Mutating a minibinder against ribosomal protein uL23

We started with a 78-residue helical minibinder, modelled against the large ribosomal subunit protein uL23 from a Candidatus Woesearchaeota archaeon.

Target sequence: MAATKRTEKGGEPPAKKEERVPIALDPYTIIKHPLSTEKGVRLMEAENKLLFVIDANATKRDVKTAIEKLYAAKVRNVNTFIQYGQKRAYVTFSAETPAINVATNLGLI

Starting binder: SEEEYEARREEALDRAVDYVRRKAGERGVDTSSVSRATIKRIIRKQVGDADPEIIMKIVQEFLIDELIEKVRAVAEAQ

The predicted pose of the binder on its target:
């Protein structure tokens, strides 16, 4: 019983093992890492976009939600594709979220 | 509409097929033994759910080398 109350300690690990949210909804499972290739930097500067490696099962919607949650960002559009056996996301940020701000938070620059 | 969206995707994929053949030819890779349908299937698999207006950009910027290699491999297997 550990749950939300102090009185029920331990016991029903309710959530930790048996009732976990599907992995596709976990932002850290969806977004594997950003890409800081030369083309990625050009896209950031010219088009307000960043490139990410993502989970193979992630949809455009999963990626948008994950990015907005992880980086407090507003995403305008997401397109996905497969390259080098990896699913990648081509994320366009809204004007309110300059891609350079997200890149700075990620330590890419 | 969904029908219009899908029609635009198919047009973009057809343009991408032509682009792949042209770039392969520029590199000396003969793709004439591989059908358009086969090349289109290969491209469709890699561009996933990309919007029609971005498919050519993704192919040109990110996928062209790998696509030519995949088409070449099919040609050689035949």
């Amino acid at each position: 019983m550990a749950a939300t109350k102090r009185t029920e300690k331990g016991g029903e690990p309710p959530a930790k093992k048996e009732e976990r949210v599907p992995i596709a909804l976990d932002p850290y499972t969806i977004i594997k890492h950003p890409l800081s290739t030369e083309k990625g930097v050009r896209l950031m500067e010219a088009e307000n976009k960043l490139l990410f490696v993502i989970d193979a099962n992630a949809t455009k919607r999963d990626v948008k939600t994950a990015i907005e949650k992880l980086y407090a960002a507003k995403v305008r559009n997401v397109n996905t594709f497969i390259q080098y056996g990896q699913k990648r996301a081509y994320v366009t940020f809204s004007a309110e979220t300059p891609a350079i701000n997200v890149a700075t938070n990620l330590g890419l620059i | 509409s969904e029908e219009e969206y899908e029609a635009r995707r198919e047009e973009a994929l057809d343009r991408a097929v032509d682009y792949v053949r042209r770039k392969a030819g520029e590199r000396g890779v003969d793709t004439s033994s591989v059908s358009r349908a086969t090349i289109k299937r290969i491209i469709r698999k890699q561009v996933g759910d990309a919007d029609p207006e971005i498919i050519m950009k993704i192919v040109q910027e990110f996928l062209i080398d790998e696509l030519i290699e995949k088409v070449r491999a099919v040609a050689e297997a035949q």

The binder sat across the target's strands, with its third helix laid over F81 and Y90 and reaching toward L43 on a target helix. Its second helix and the following loop ran alongside target residues N77 to I82. All the structures and binding effects here came from computation, and none was measured.

We began with K45Q, in the binder's second helix, where the lysine only grazed target I82. On a quick pass, the prediction looked neutral for binding. Glutamine brushed I82 just as lightly, so the charge probably mattered little here. We kept the starting design.

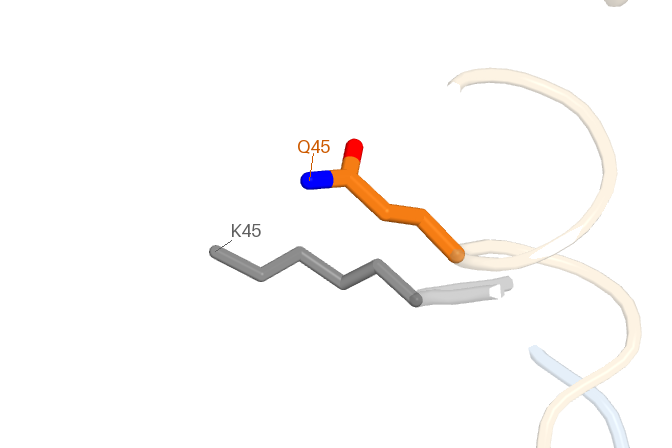
K45Q, with no target residue near enough to draw; close-ups show old side chains in gray, new ones in orange and target residues in blue. These views use one predicted model apiece and draw its polar contacts as dashes; a bond that most other predictions lack is treated as absent in the text.

Next came A50V, in the binder's loop, where alanine made glancing contact with target N79 and T80. It was expected to leave binding about as it was. Valine did settle against N79, but that small extra contact apparently added little, and we left it out.

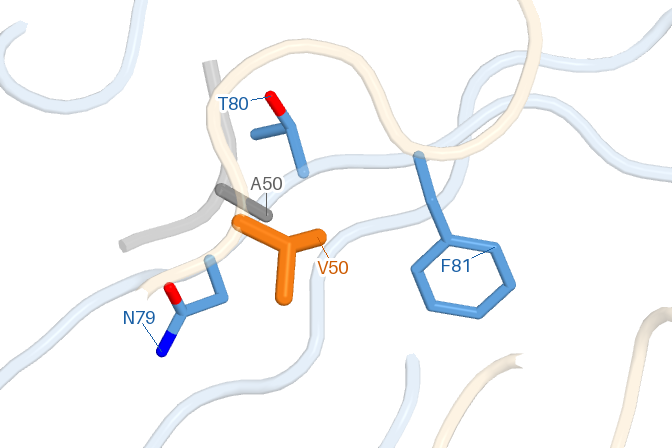
A50V with target N79, T80 and F81.

F62Q+L63D changed neighbours in the third helix. Binder F62 rested on target L43, L51 and F81, with a backbone hydrogen bond to Q83, while binder L63 lay against F81 and Q83. Predicted binding went sharply down from the best design so far, and no reliable complex emerged. Polar groups probably suited this greasy patch poorly, though we could not separate the two mutations.

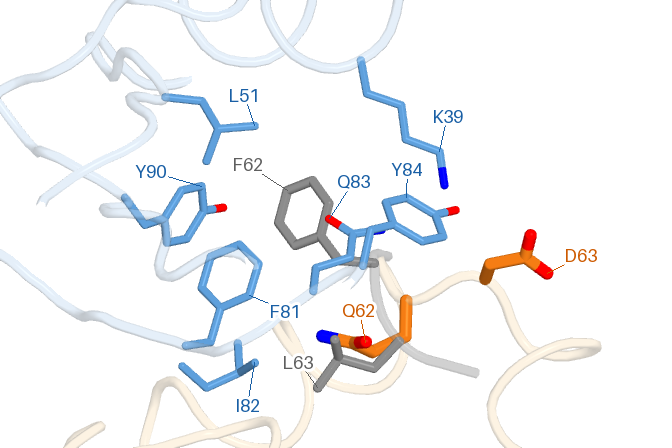
F62Q+L63D laid onto the earlier design's pose, with target residues including L51, F81 and Q83.

A turn earlier in that helix, I58M replaced an isoleucine that leaned on target F81. The calculations estimated that it greatly diminished binding. Methionine still reached F81, so the contacts did not explain the drop. Perhaps the stiffer, branched isoleucine fitted the ring better.

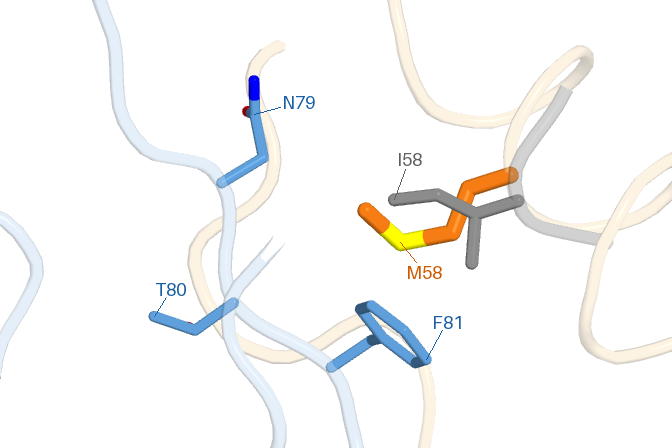
I58M with target N79, T80 and F81.

K57L replaced a third-helix lysine that formed a salt bridge with target E47 and lay against target Y90. This mutation was predicted to disfavor binding. Leucine kept the Y90 contact but could not pair with a charge, which suggested that this position benefited from a polar partnership as well as packing.

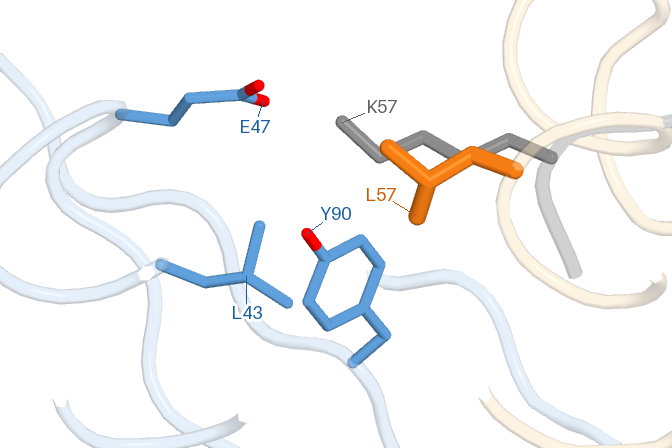
K57L with target L43, E47 and Y90.

In K45I+D51Q, the lysine was the one skimming target I82. Binder D51, in the loop, formed a salt bridge with target K60, hydrogen-bonded to N77, and held N79 through packing and a backbone hydrogen bond. At first look, the pair seemed to hurt predicted binding badly, and its placement on the target became uncertain. Losing the well-connected aspartate was the likelier cause, although D51Q was never tried alone.

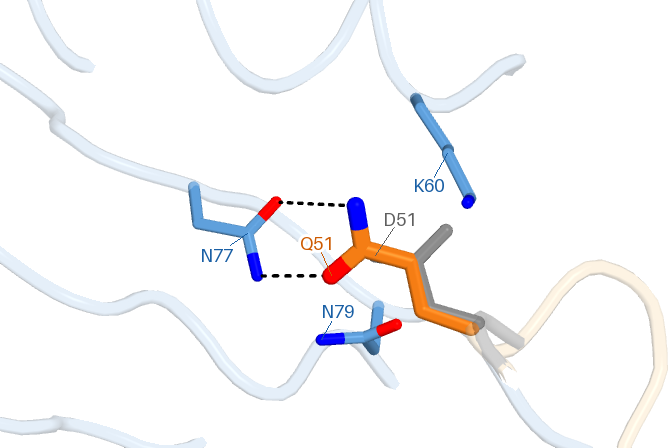
D51Q with target K60, N77 and N79.

E66D shortened a third-helix glutamate that lay against target Y84 and hydrogen-bonded to its backbone. It was expected to weaken binding greatly. Aspartate made no lasting contact with the target, and binder E61 also lost its salt bridge to target R42. The charge was unchanged, so reach probably mattered.

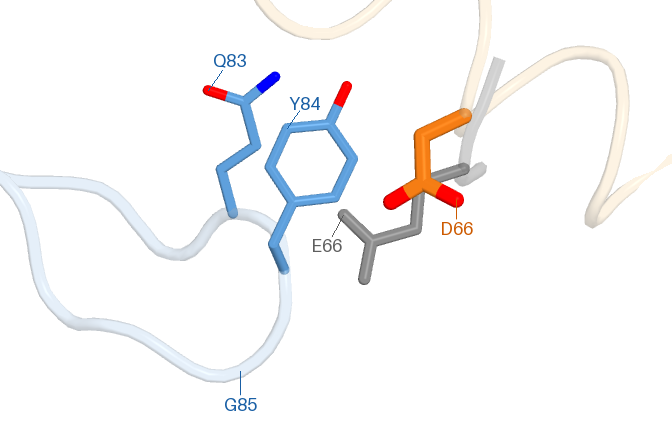
E66D with target Q83, Y84 and G85.

E66K put a positive charge in place of that same glutamate on target Y84. Computed binding fell far below the best design so far, with no dependable docking arrangement. Lysine had length, but its amine could not accept a hydrogen bond, which may have been what the target's loop required.

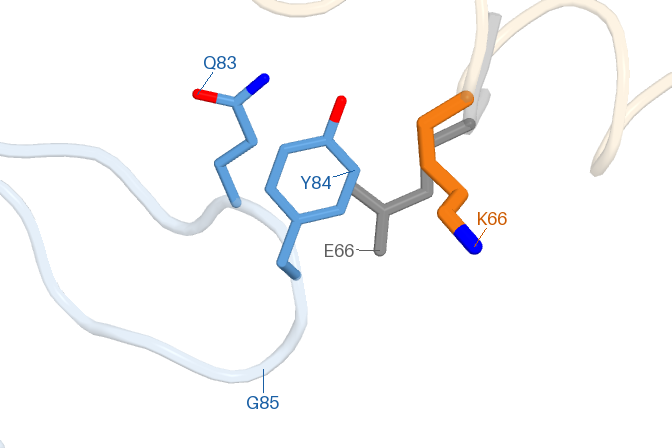
E66K with target Q83, Y84 and G85.

E61A+F62P altered two third-helix residues. Binder E61 had a backbone hydrogen bond with target K39 and a salt bridge to R42, and binder F62 covered target L43, L51 and F81. The modelling estimated a large loss of binding and could not place the mutant with confidence. Losing a charge, losing an aromatic ring and putting proline into a helix were all plausible causes.

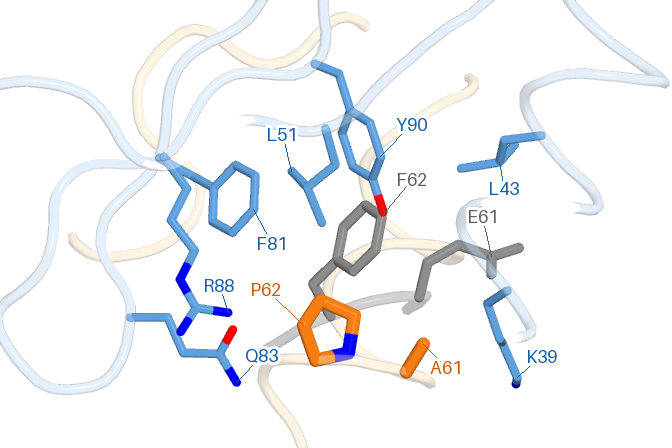
E61A+F62P with target residues including K39, L43, L51 and F81.

D49E+E66R changed both the loop and the third helix. Binder D49 lay against target K60, shared a backbone hydrogen bond with it and hydrogen-bonded to T80, while binder E66 held target Y84. Together the mutations were predicted to strongly disfavor binding, and no convincing complex formed. Losing E66 might have been enough, so we learned little about D49E.

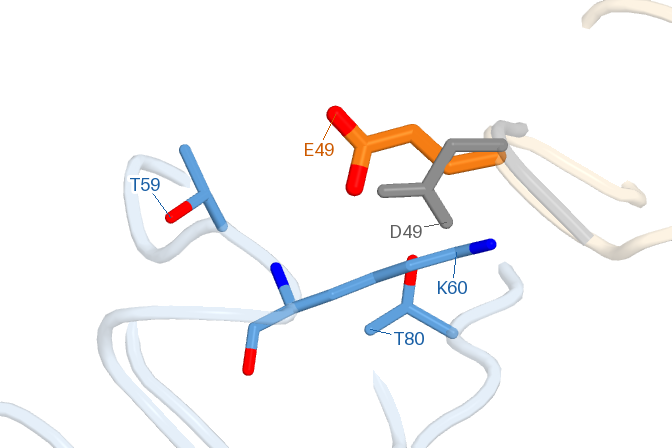
D49E laid onto the earlier design's pose, with target T59, K60 and T80.

I58V+E61R replaced the binder's isoleucine on target F81 and its glutamate beside target K39 and R42. A quick computed comparison suggested that this hurt binding. Valine still touched F81, and arginine turned to target L43, a salt bridge with E47 and a hydrogen bond with Y90. Binder D49 gained packing on target T80, while binder K57 slipped off Y90. The new contacts apparently did not repay the losses, though neither mutation could be blamed individually.

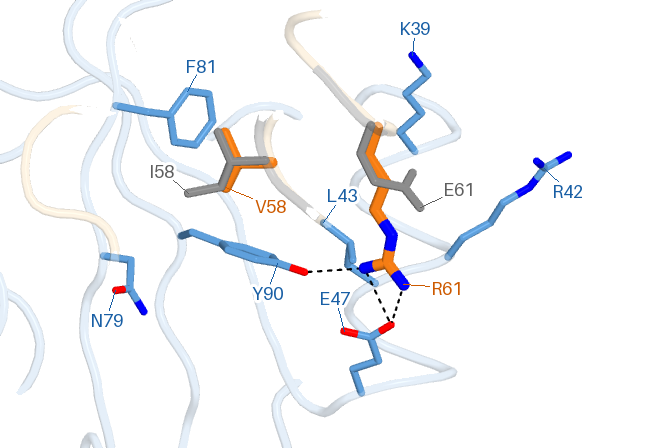
I58V+E61R with target residues including R42, L43, E47, F81 and Y90.

Then came Q46G+I54V. Binder Q46, in the second helix, hydrogen-bonded to the backbone of target I82 through both its own backbone and its side chain. Binder I54, in the third helix, spanned target N79 and Y90. The pair was expected to weaken binding. Glycine kept only the backbone bond, and valine touched N79 but not Y90, so either loss could have been responsible.

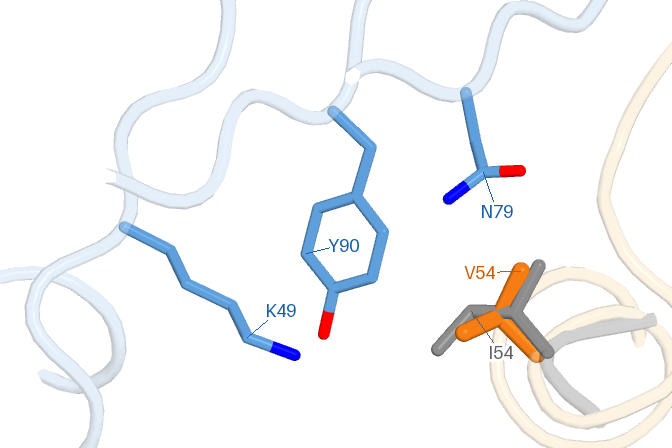
I54V with target K49, N79 and Y90.

E66Y offered an aromatic ring in place of the glutamate that held target Y84. Predicted binding dropped far beneath the best design so far, and the binder's position was left in doubt. Any stacking between tyrosines apparently could not replace the glutamate's hydrogen bond.

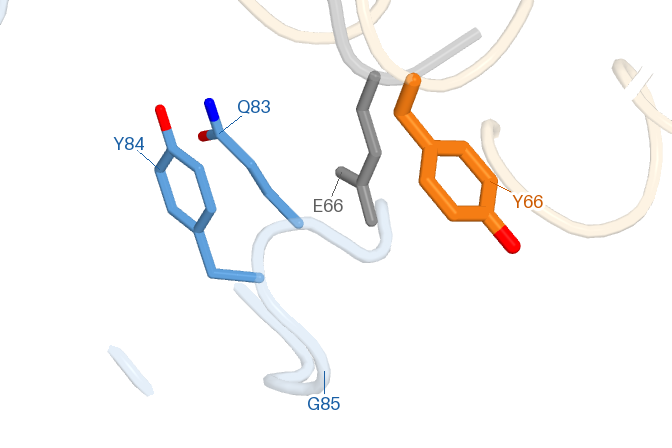
E66Y with target Q83, Y84 and G85.

E66P put proline at the same position, facing target Y84. The calculations estimated that binding was severely diminished, again without a trustworthy complex. Proline could not supply the side-chain hydrogen bond and may also have distorted the helix.

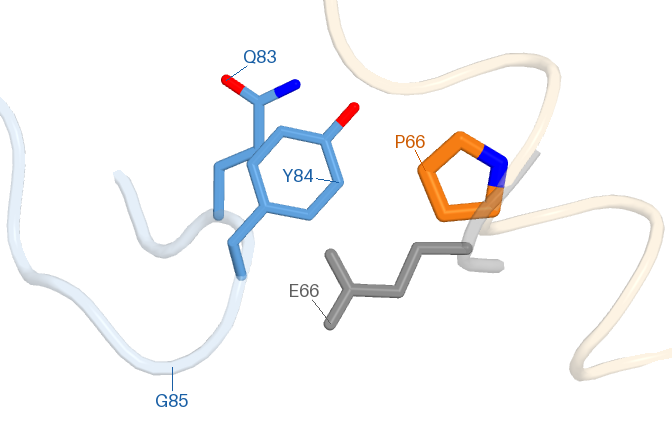
E66P with target Q83, Y84 and G85.

E10D+K57P combined a first-helix position that had no stable target contact with the lysine touching target E47 and Y90. The combination was predicted to disfavor binding. Neither new residue engaged the target consistently. Proline was the more likely culprit, since it gave up both partners and sat within a helix.

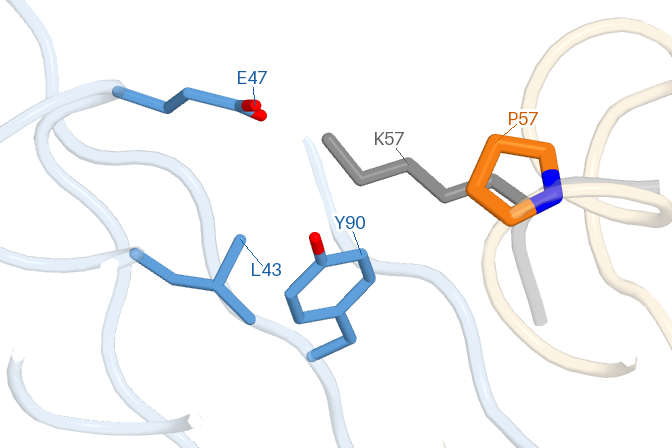
K57P with target L43, E47 and Y90.

V47L enlarged a loop residue that only brushed target T80 and F81. On a quick pass, it seemed to help predicted binding. Leucine itself hardly touched them either, but binder G48 and D49 now made backbone-to-backbone hydrogen bonds with T80, while D49 gave up its earlier side-chain bond there. Leucine probably let the loop line up better with the target's strand. This mutant became the best design so far.

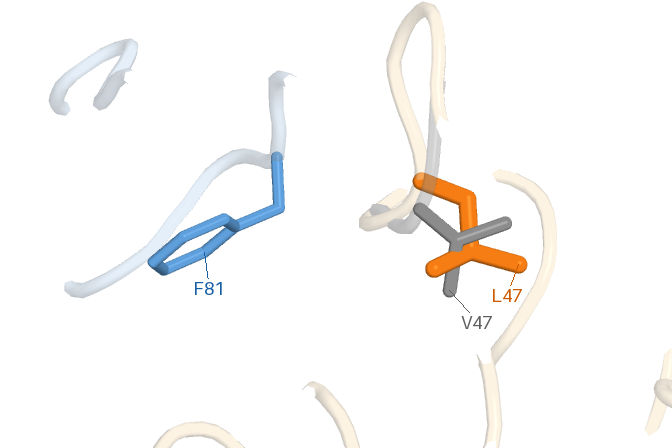
V47L with target F81.

On that background, G48D added a side chain to the loop glycine whose backbone paired with target T80. It was expected to improve binding. Aspartate hydrogen-bonded to T80, nestled against T80 and F81, and formed a salt bridge with target K87. Binder D49 also gained a salt bridge to target K60. An acidic loop seemed to suit these lysines, and we carried G48D forward with V47L.

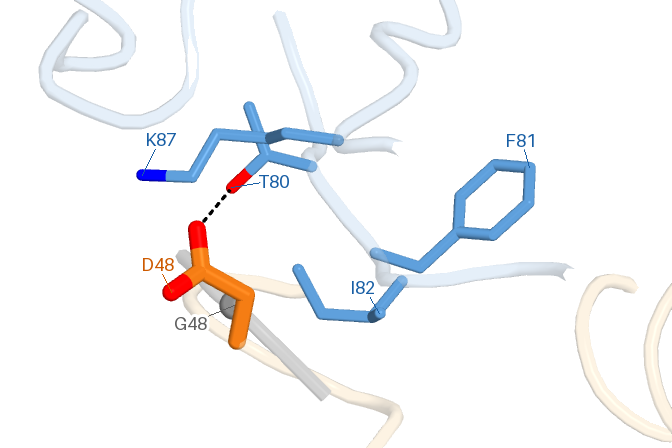
G48D with target T80, F81, I82 and K87.

I54M+K57E changed the binder's isoleucine on target N79 and Y90, and its lysine, which lay against target E47 and Y90 and paired with E47's charge. Computed binding went up over the best design so far. Methionine kept both of isoleucine's partners. Glutamate formed a salt bridge with target K49 and both touched and hydrogen-bonded to Y90, while binder E61 gained a salt bridge to target K39. These gains probably outweighed the like charge now close to target E47. We kept both mutations, without knowing each one's share.

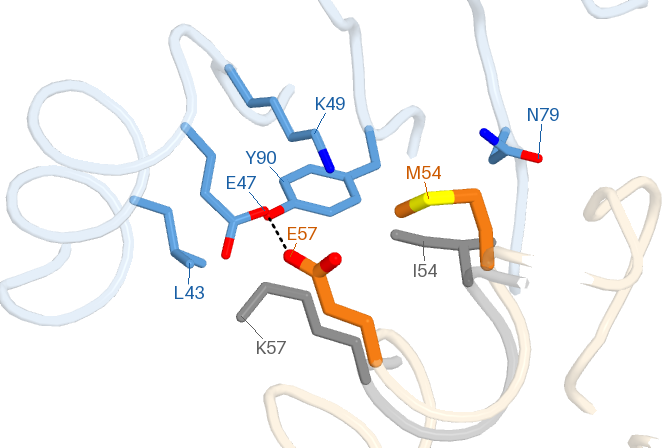
I54M+K57E with target L43, E47, K49, N79 and Y90.

Q46E+M54F replaced the binder's glutamine at the backbone of target I82 and its methionine across target N79 and Y90. The modelling estimated that this diminished binding. Glutamate kept only the backbone-to-backbone bond, probably because it could not donate a hydrogen bond as glutamine's amide could. Phenylalanine lay on N77 and N79 and left Y90, which binder I58 now touched. Either mutation might have caused the decline, and we kept neither.

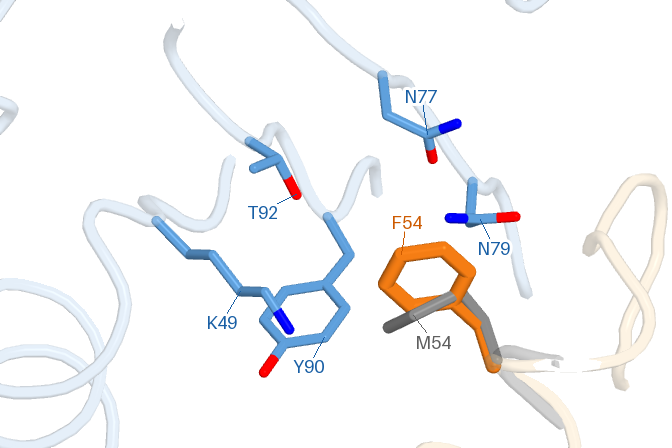
M54F with target K49, N77, N79, Y90 and T92.

The best design overall was therefore V47L+G48D+I54M+K57E. It had a confidently modelled interface and was predicted to bind far better than the starting design.

Final binder: SEEEYEARREEALDRAVDYVRRKAGERGVDTSSVSRATIKRIIRKQLDDADPEMIMEIVQEFLIDELIEKVRAVAEAQ

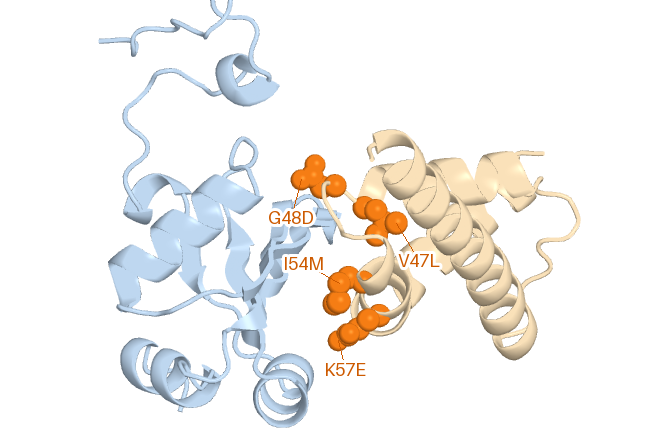
The whole final complex, with the target in pale blue, the binder in pale orange and side chains that differ from the start as orange spheres.

So what did this target want? The predictions favored a hydrophobic centre, with binder I58, F62 and L63 covering target F81 and F62 extending to L43, L51 and Y90. Along the target's strand, they favored backbone pairing with T80 and I82, with leucine at binder position 47 and glutamine at 46. At binder position 54, the better designs had a nonpolar side chain touching both target N79 and Y90.

Around that centre, the predictions favored acids: binder D48 for target K87, D49 and D51 for target K60, E57 for target K49, and E61 for target K39. Several of these preferences rested on paired mutations and were less certain. The clearest was for glutamate at binder position 66, reaching the backbone of target Y84, since every replacement tried there fared far worse. The predictions also argued against methionine at binder position 58, leucine at 57, polar replacements for F62 and L63 together, and proline in the third helix.